# Tuning a helical minibinder against a Methylomonas DUF4376 protein

The target was a DUF4376 domain-containing protein from an unclassified Methylomonas, possibly a single domain of it.

Target sequence: MRAVEVLSNVVVNAVVVDQLPDGYIASETANIGDLYDGGVFVPNSPSAPITRDPLHAAVDGERSRRWRAGFPVQIGSVIKWFHSDEFSLTQHLGLKDKARDMLAAGGAMTDNITIGGQPVQWSTMDGSSVTISVQVAFDLVSAAGLQQALIFAASQAHKAAIDVAEDLSGYNVMAGWPLVFGE

Starting design: DESSESSSSEARRILEQIIAQAEAALEAYSDYYSKDYDDDGGDSPLLELFKQAFEPALSYFRKYLS

Predicted complex (target, then binder):
């Protein structure tokens, strides 16, 4: 038979014996650390183990994926999605520098940026082409900045929420991100 | 665990700060675009797209502040 010793309402020992020892209670199921209250054994185990590291890694992966999944820019009355790879972002800064030079030379926000006398055309993520005006060049950099700030904020918010959560079962790492191309 | 409550309070403070910073960024961007596209006090299509994702995001994360 299995028996347990209870001190101050806590199971402190468990033995397998032929006879019930003095001061022991027969129990096939009580574990060391269980509470004994009113003749009933109750688990005194902590909540399920917290597994934060896999969730933090999942957040980092989703941030990286969304960082490269484009950003939306308003072109007139429509939204166009621009590539957010490092090469594209660097070229957007170059367009903005050119736009500043054109304005300083007396140009207008509606003027098209030109190279060799030809308007710059930019391929968007849906395969369409956008003519880059001075206004669009500024809007590219501003919209990319906002998208990146919101992606970063979502990643940091996820990590902080994971750190405060008492129960991580069903935590949704996919919630709360800015939209990306194709969503 | 001896640092559990202190860590939880710090993480909640960080979460509040992140939400406030994201709200401020969106507000600054709204001001940037509303001067060019706002003729009736409505938001630009781009700002509406950001708000479409932002409101559910706030709802999700604020669950961890209460």
């Amino acid at each position: 038979m299995r028996a347990v010793e209870v001190l101050s309402n806590v199971v402190v020992n468990a033995v397998v014996v032929d006879q019930l020892p003095d001061g022991y209670i027969a129990s096939e199921t009580a574990n060391i650390g269980d509470l004994y209250d009113g003749g009933v054994f109750v688990p005194n185990s902590p909540s399920a183990p917290i597994t934060r590291d896999p969730l933090h890694a999942a957040v980092d992966g989703e941030r990286s994926r969304r960082w490269r999944a484009g950003f939306p820019v308003q072109i007139g009355s429509v939204i166009k999605w621009f590539h957010s790879d490092e090469f594209s972002l660097t070229q957007h800064l170059g367009l903005k520098d050119k736009a500043r030079d054109m304005l300083a030379a007396g140009g207008a926000m509606t003027d098209n940026i030109t190279i060799g006398g030809q308007p710059v055309q930019w391929s968007t993520m849906d395969g369409s082409s956008v003519t880059i005006s001075v206004q669009v060049a500024f809007d590219l950099v501003s919209a990319a900045g906002l998208q990146q700030a919101l992606i970063f904020a979502a990643s940091q918010a996820h990590k902080a929420a994971i750190d405060v959560a008492e129960d991580l079962s069903g935590y949704n790492v996919m919630a709360g991100w800015p939209l990306v191309f194709g969503e | 665990d001896e640092s559990s409550e202190s860590s939880s309070s710090e993480a909640r403070r960080i979460l509040e700060q992140i939400i406030a910073q994201a709200e401020a960024a969106l507000e600054a961007y709204s001001d940037y675009y509303s001067k060019d596209y706002d003729d009736d006090g409505g938001d630009s299509p781009l700002l509406e797209l950001f708000k479409q994702a932002f409101e559910p995001a706030l709802s999700y994360f604020r669950k961890y502040l209460s």

This 66-residue minibinder laid two helices against a largely helical target face. Binder helix 1 ran from the target's V164, along an alanine-rich stretch, to D139. Helix 2 ran back from the target's P72 and W81, past the loop around G176, to Y171.

Nothing was measured: every structure and outcome here came from a predictive model. Each candidate was built on, and compared with, the best design so far, called the template. Substitutions always refer to the binder.

## 1. Q52->Y

Q52, in helix 2, only grazed the target's L179. With tyrosine there, predicted affinity decreased sharply. The ring found no stable partner, and although binder F54 gained target L150, F50 lost Q147 and A53 lost P178. Helix 2 may have shifted, but the contacts hardly explain so large a penalty.

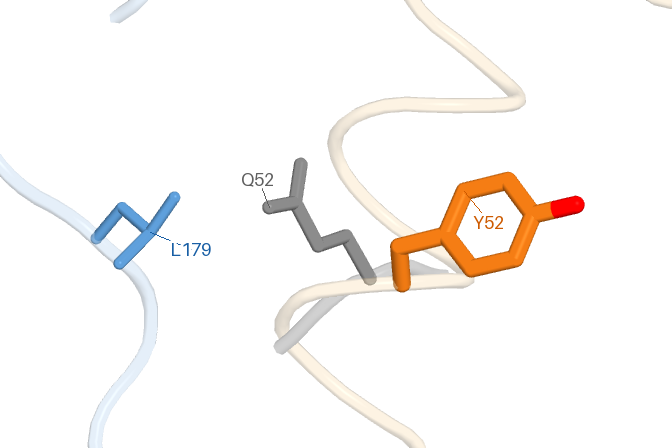
Q52->Y beside target L179, with the old side chain gray, the new one orange and target residues blue. Throughout, dashed lines are the polar contacts of just the one model drawn; the text follows the consensus of the predictions, so the two can differ.

## 2. Y29->M

Y29, in helix 1, lay against the target's S142, A143 and L146. Methionine was computed to be roughly neutral, and the template stayed. It kept only L146, suggesting that this hydrophobic contact was the useful part.

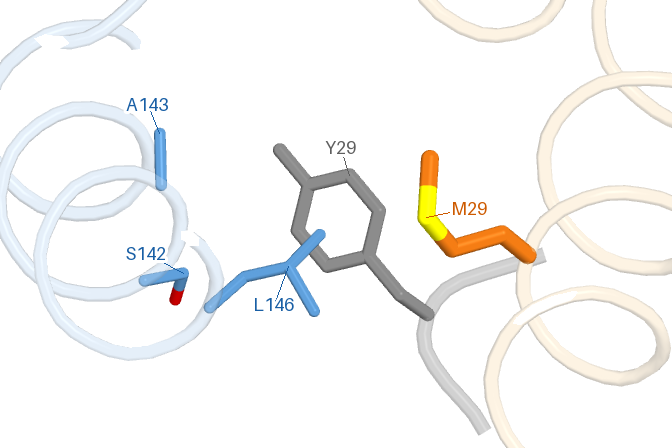
Y29->M with target S142, A143 and L146.

## 3. L15->T and F61->R

L15, in helix 1, covered the target's A157, A160 and A161, while F61, in helix 2, met A157, H158 and G176. The calculation strongly disfavored the pair and could not place the binder reliably. A smaller polar residue and a charged one probably suited this nonpolar patch poorly, though their effects could not be separated.

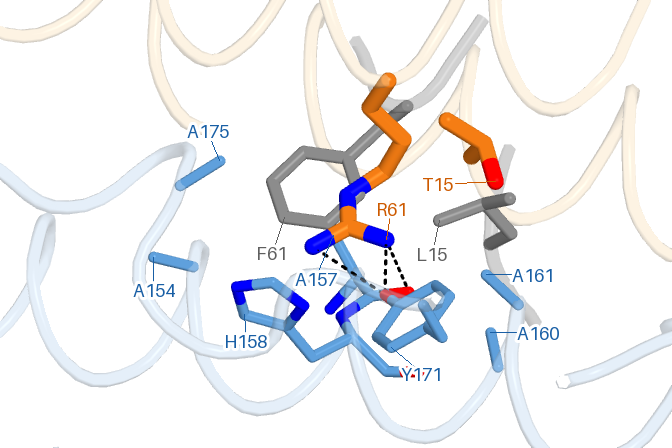
L15->T and F61->R near target A157, H158, A160 and A161.

## 4. S8->R

S8, early in helix 1, made only glancing contact with the target's V164. Predicted affinity increased with arginine, and this candidate became the template. R8 packed against V164 and reached E166, plausibly because its long stem could cover the valine while bringing a positive charge near the glutamate.

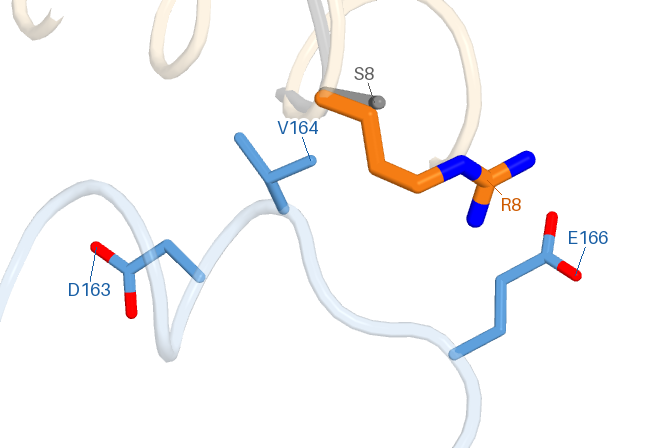
S8->R with target D163, V164 and E166.

## 5. Y60->F

Y60, in helix 2, rested on the target's Y171, N172 and A175 and hydrogen-bonded to the N172 backbone. The calculation favored phenylalanine, which was carried forward. F60 gave up the hydrogen bond but kept those neighbors and added H158. Losing the hydroxyl may have let the ring settle more snugly.

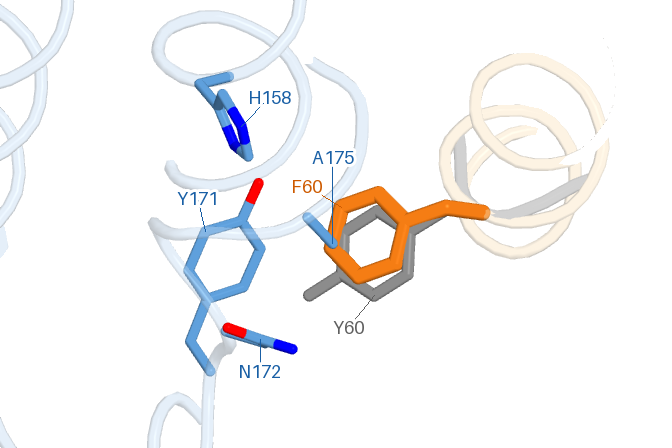
Y60->F among target H158, Y171, N172 and A175.

## 6. A25->D and L49->F

A25, in helix 1, brushed the target's L146, and L49, in helix 2, sat against P72, W81 and L179. Predicted affinity was essentially unchanged, so neither substitution was kept. D25 only skimmed L146 and A149. F49 added I79 to the leucine's contacts, while binder A53 lost P178. Both sites seemed tolerant, unless opposing effects cancelled.

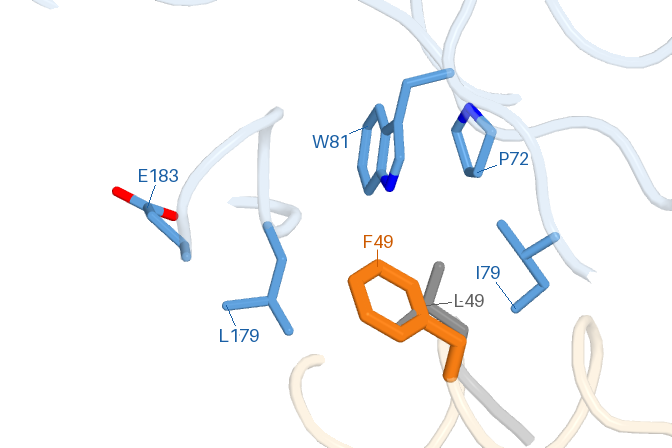
L49->F with target P72, I79, W81 and L179.

## 7. R8->L

In the template, R8 packed against the target's V164 and formed a salt bridge with E166. Leucine was computed to be unfavorable. It retained V164 but lost E166, and binder A11 and L46 lost D163 and Q74, respectively. Hydrophobic packing alone apparently could not replace arginine's reach and charge.

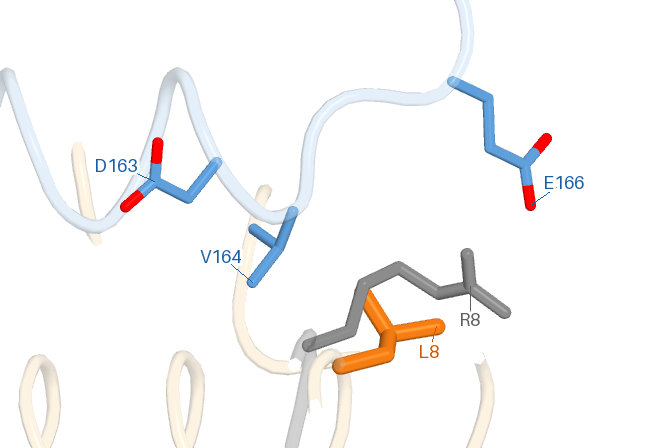
R8->L beside target D163, V164 and E166.

## 8. E55->K and Y64->F

Both sites lay in helix 2, where E55 had no lasting target contact and Y64 touched the target's A161, V164, A165 and Y171. The calculation showed no real preference, and the template stood. K55 likewise found no partner, and F64 kept the same neighbors, suggesting that the hydroxyl contributed little.

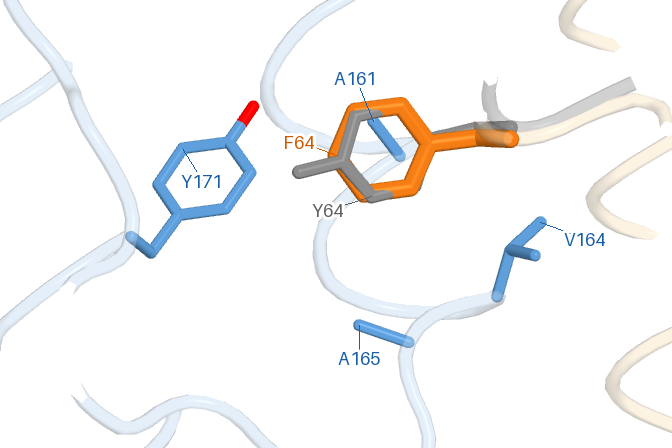
Y64->F with target A161, V164, A165 and Y171.

## 9. I18->G and Y64->F

I18, in helix 1, packed against the target's A153, Q156 and A157, and Y64 sat as before. Together, these substitutions decreased predicted affinity. G18 barely reached A153, and F64 lost V164. Since Y64->F had appeared in a neutral pair, glycine was the likelier cause: it removes a packing side chain and tends to destabilize helices.

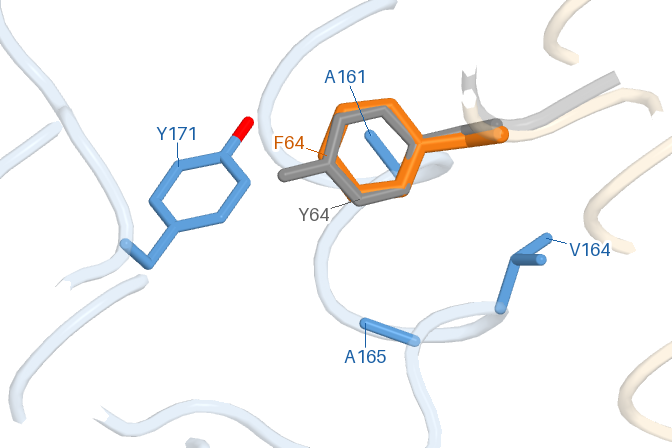
Y64->F near target A161, V164, A165 and Y171.

## 10. Y33->F and D39->Q

Y33, in helix 1, by now touched the target's Q74, while D39, in the binder's loop, had no persistent partner. The pair was computed to be favorable, and both entered the template. F33 packed against S142, and Q39 remained unengaged. Binder Y29 gained G145, while S44 and L46 lost side-chain contacts with Q74 and P45 lost I79. Repacking or the removal of a negative charge might have helped, but neither substitution was tested alone.

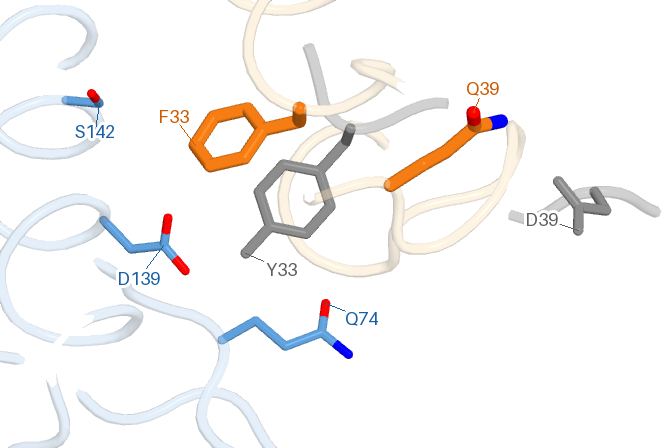
Y33->F and D39->Q with target Q74, D139 and S142.

## 11. A25->L

A25 lightly touched the target's L146 and A149. Leucine left predicted affinity about level and was not adopted. It packed against both residues, but binder Y29 lost G145 and L46 lost V73, so the extra bulk may simply have traded contacts.

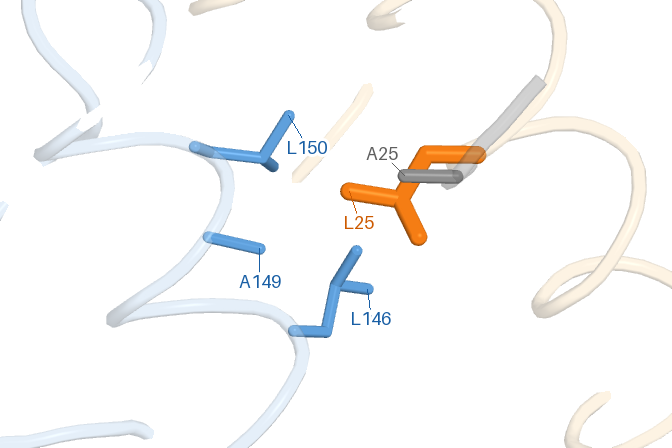
A25->L beside target L146, A149 and L150.

## 12. Y32->M and D38->K

Y32, in helix 1, hydrogen-bonded to the target's D139 and leaned on S142, whereas loop residue D38 had no stable contact. This candidate was disfavored by the calculation. M32 kept only S142, K38 found no partner, and binder F54 lost L150. The missing hydrogen bond was a plausible cause, although the charge reversal could have contributed.

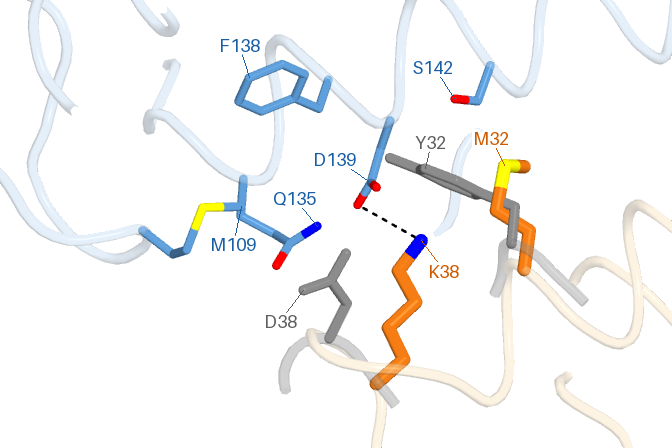
Y32->M and D38->K with target Q135, F138, D139 and S142.

## 13. A11->L

A11, in helix 1, sat against the target's D163 and V164. Leucine was computed to be highly unfavorable. It contacted A160, A161 and V164, but binder R8 lost its packing against E166 and R12 lost V164. The larger side chain probably pushed this end of the helix out of place.

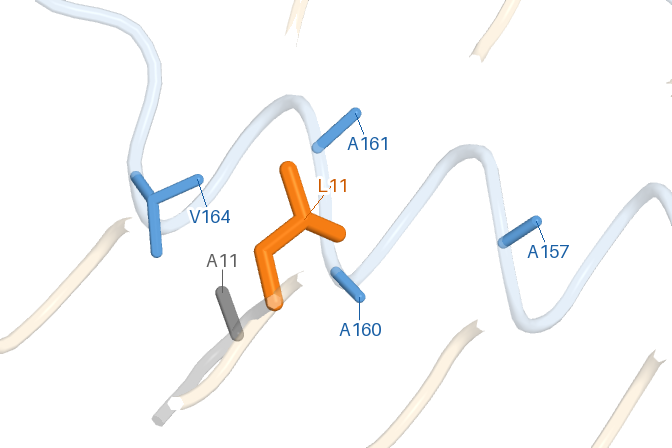
A11->L with target A157, A160, A161 and V164, the old binder overlaid on the new pose.

## 14. D38->E and F61->M

D38 made no consistent target contact, while F61 nestled among the target's A154, A157, H158 and G176. Predicted affinity decreased steeply, and no dependable pose emerged. Because D38->E was a conservative loop change, loss of the aromatic ring was the likelier explanation, though it was not isolated.

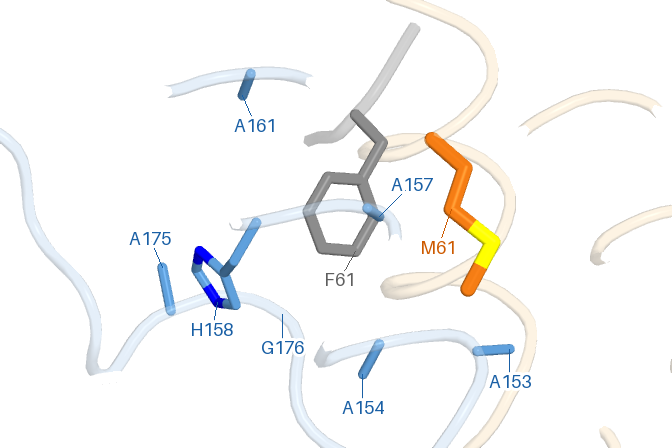
F61->M near target A154, A157, H158 and G176.

## 15. R8->S

R8 packed against the target's V164, hydrogen-bonded to its backbone and formed a salt bridge with E166. Restoring serine was disfavored by the calculation. S8 merely grazed V164, presumably too short to make arginine's other interactions.

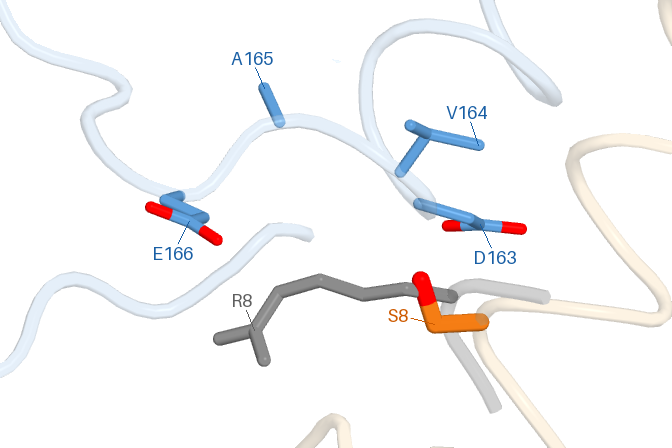
R8->S with target D163, V164, A165 and E166.

## What this target wants

The best design was candidate 10, carrying S8->R, Y33->F, D39->Q and Y60->F. Its modelled interface was confident, and its predicted affinity was far above that of the start.

Final design: DESSESSRSEARRILEQIIAQAEAALEAYSDYFSKDYDQDGGDSPLLELFKQAFEPALSFFRKYLS

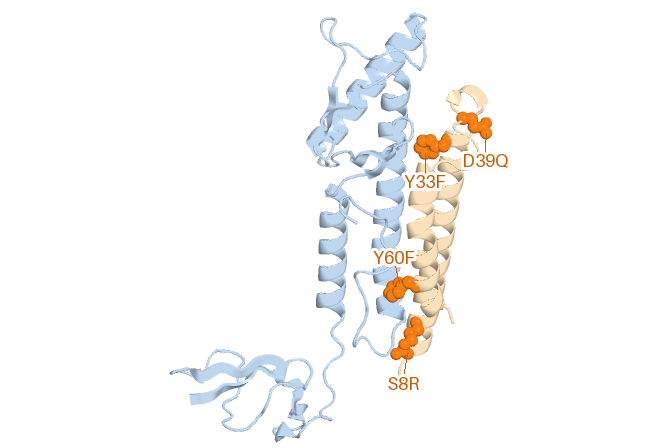
The final complex, with the target pale blue, the binder pale orange and side chains that differ from the start as orange spheres.

The predictions favored nonpolar packing over the target's alanine-rich helix, with polar anchors at the ends. The clearest preferences were arginine at binder position 8 to reach target E166, small alanine at 11, and phenylalanine over tyrosine at 60.

Paired substitutions suggested, less firmly, keeping aliphatic L15 and I18, aromatic F61, and Y32 for its hydrogen bond to target D139. F33 and Q39 were favored as a pair. Binder L46 and F50 packed around target P72 but were never varied, while positions 25, 29, 49, 55 and 64 appeared tolerant of the changes tried.

The predictions argued against leucine at 11, tyrosine at 52, and leucine or serine at 8. They also cautioned against shrinking or adding polarity to the side chains covering target A153 through A161.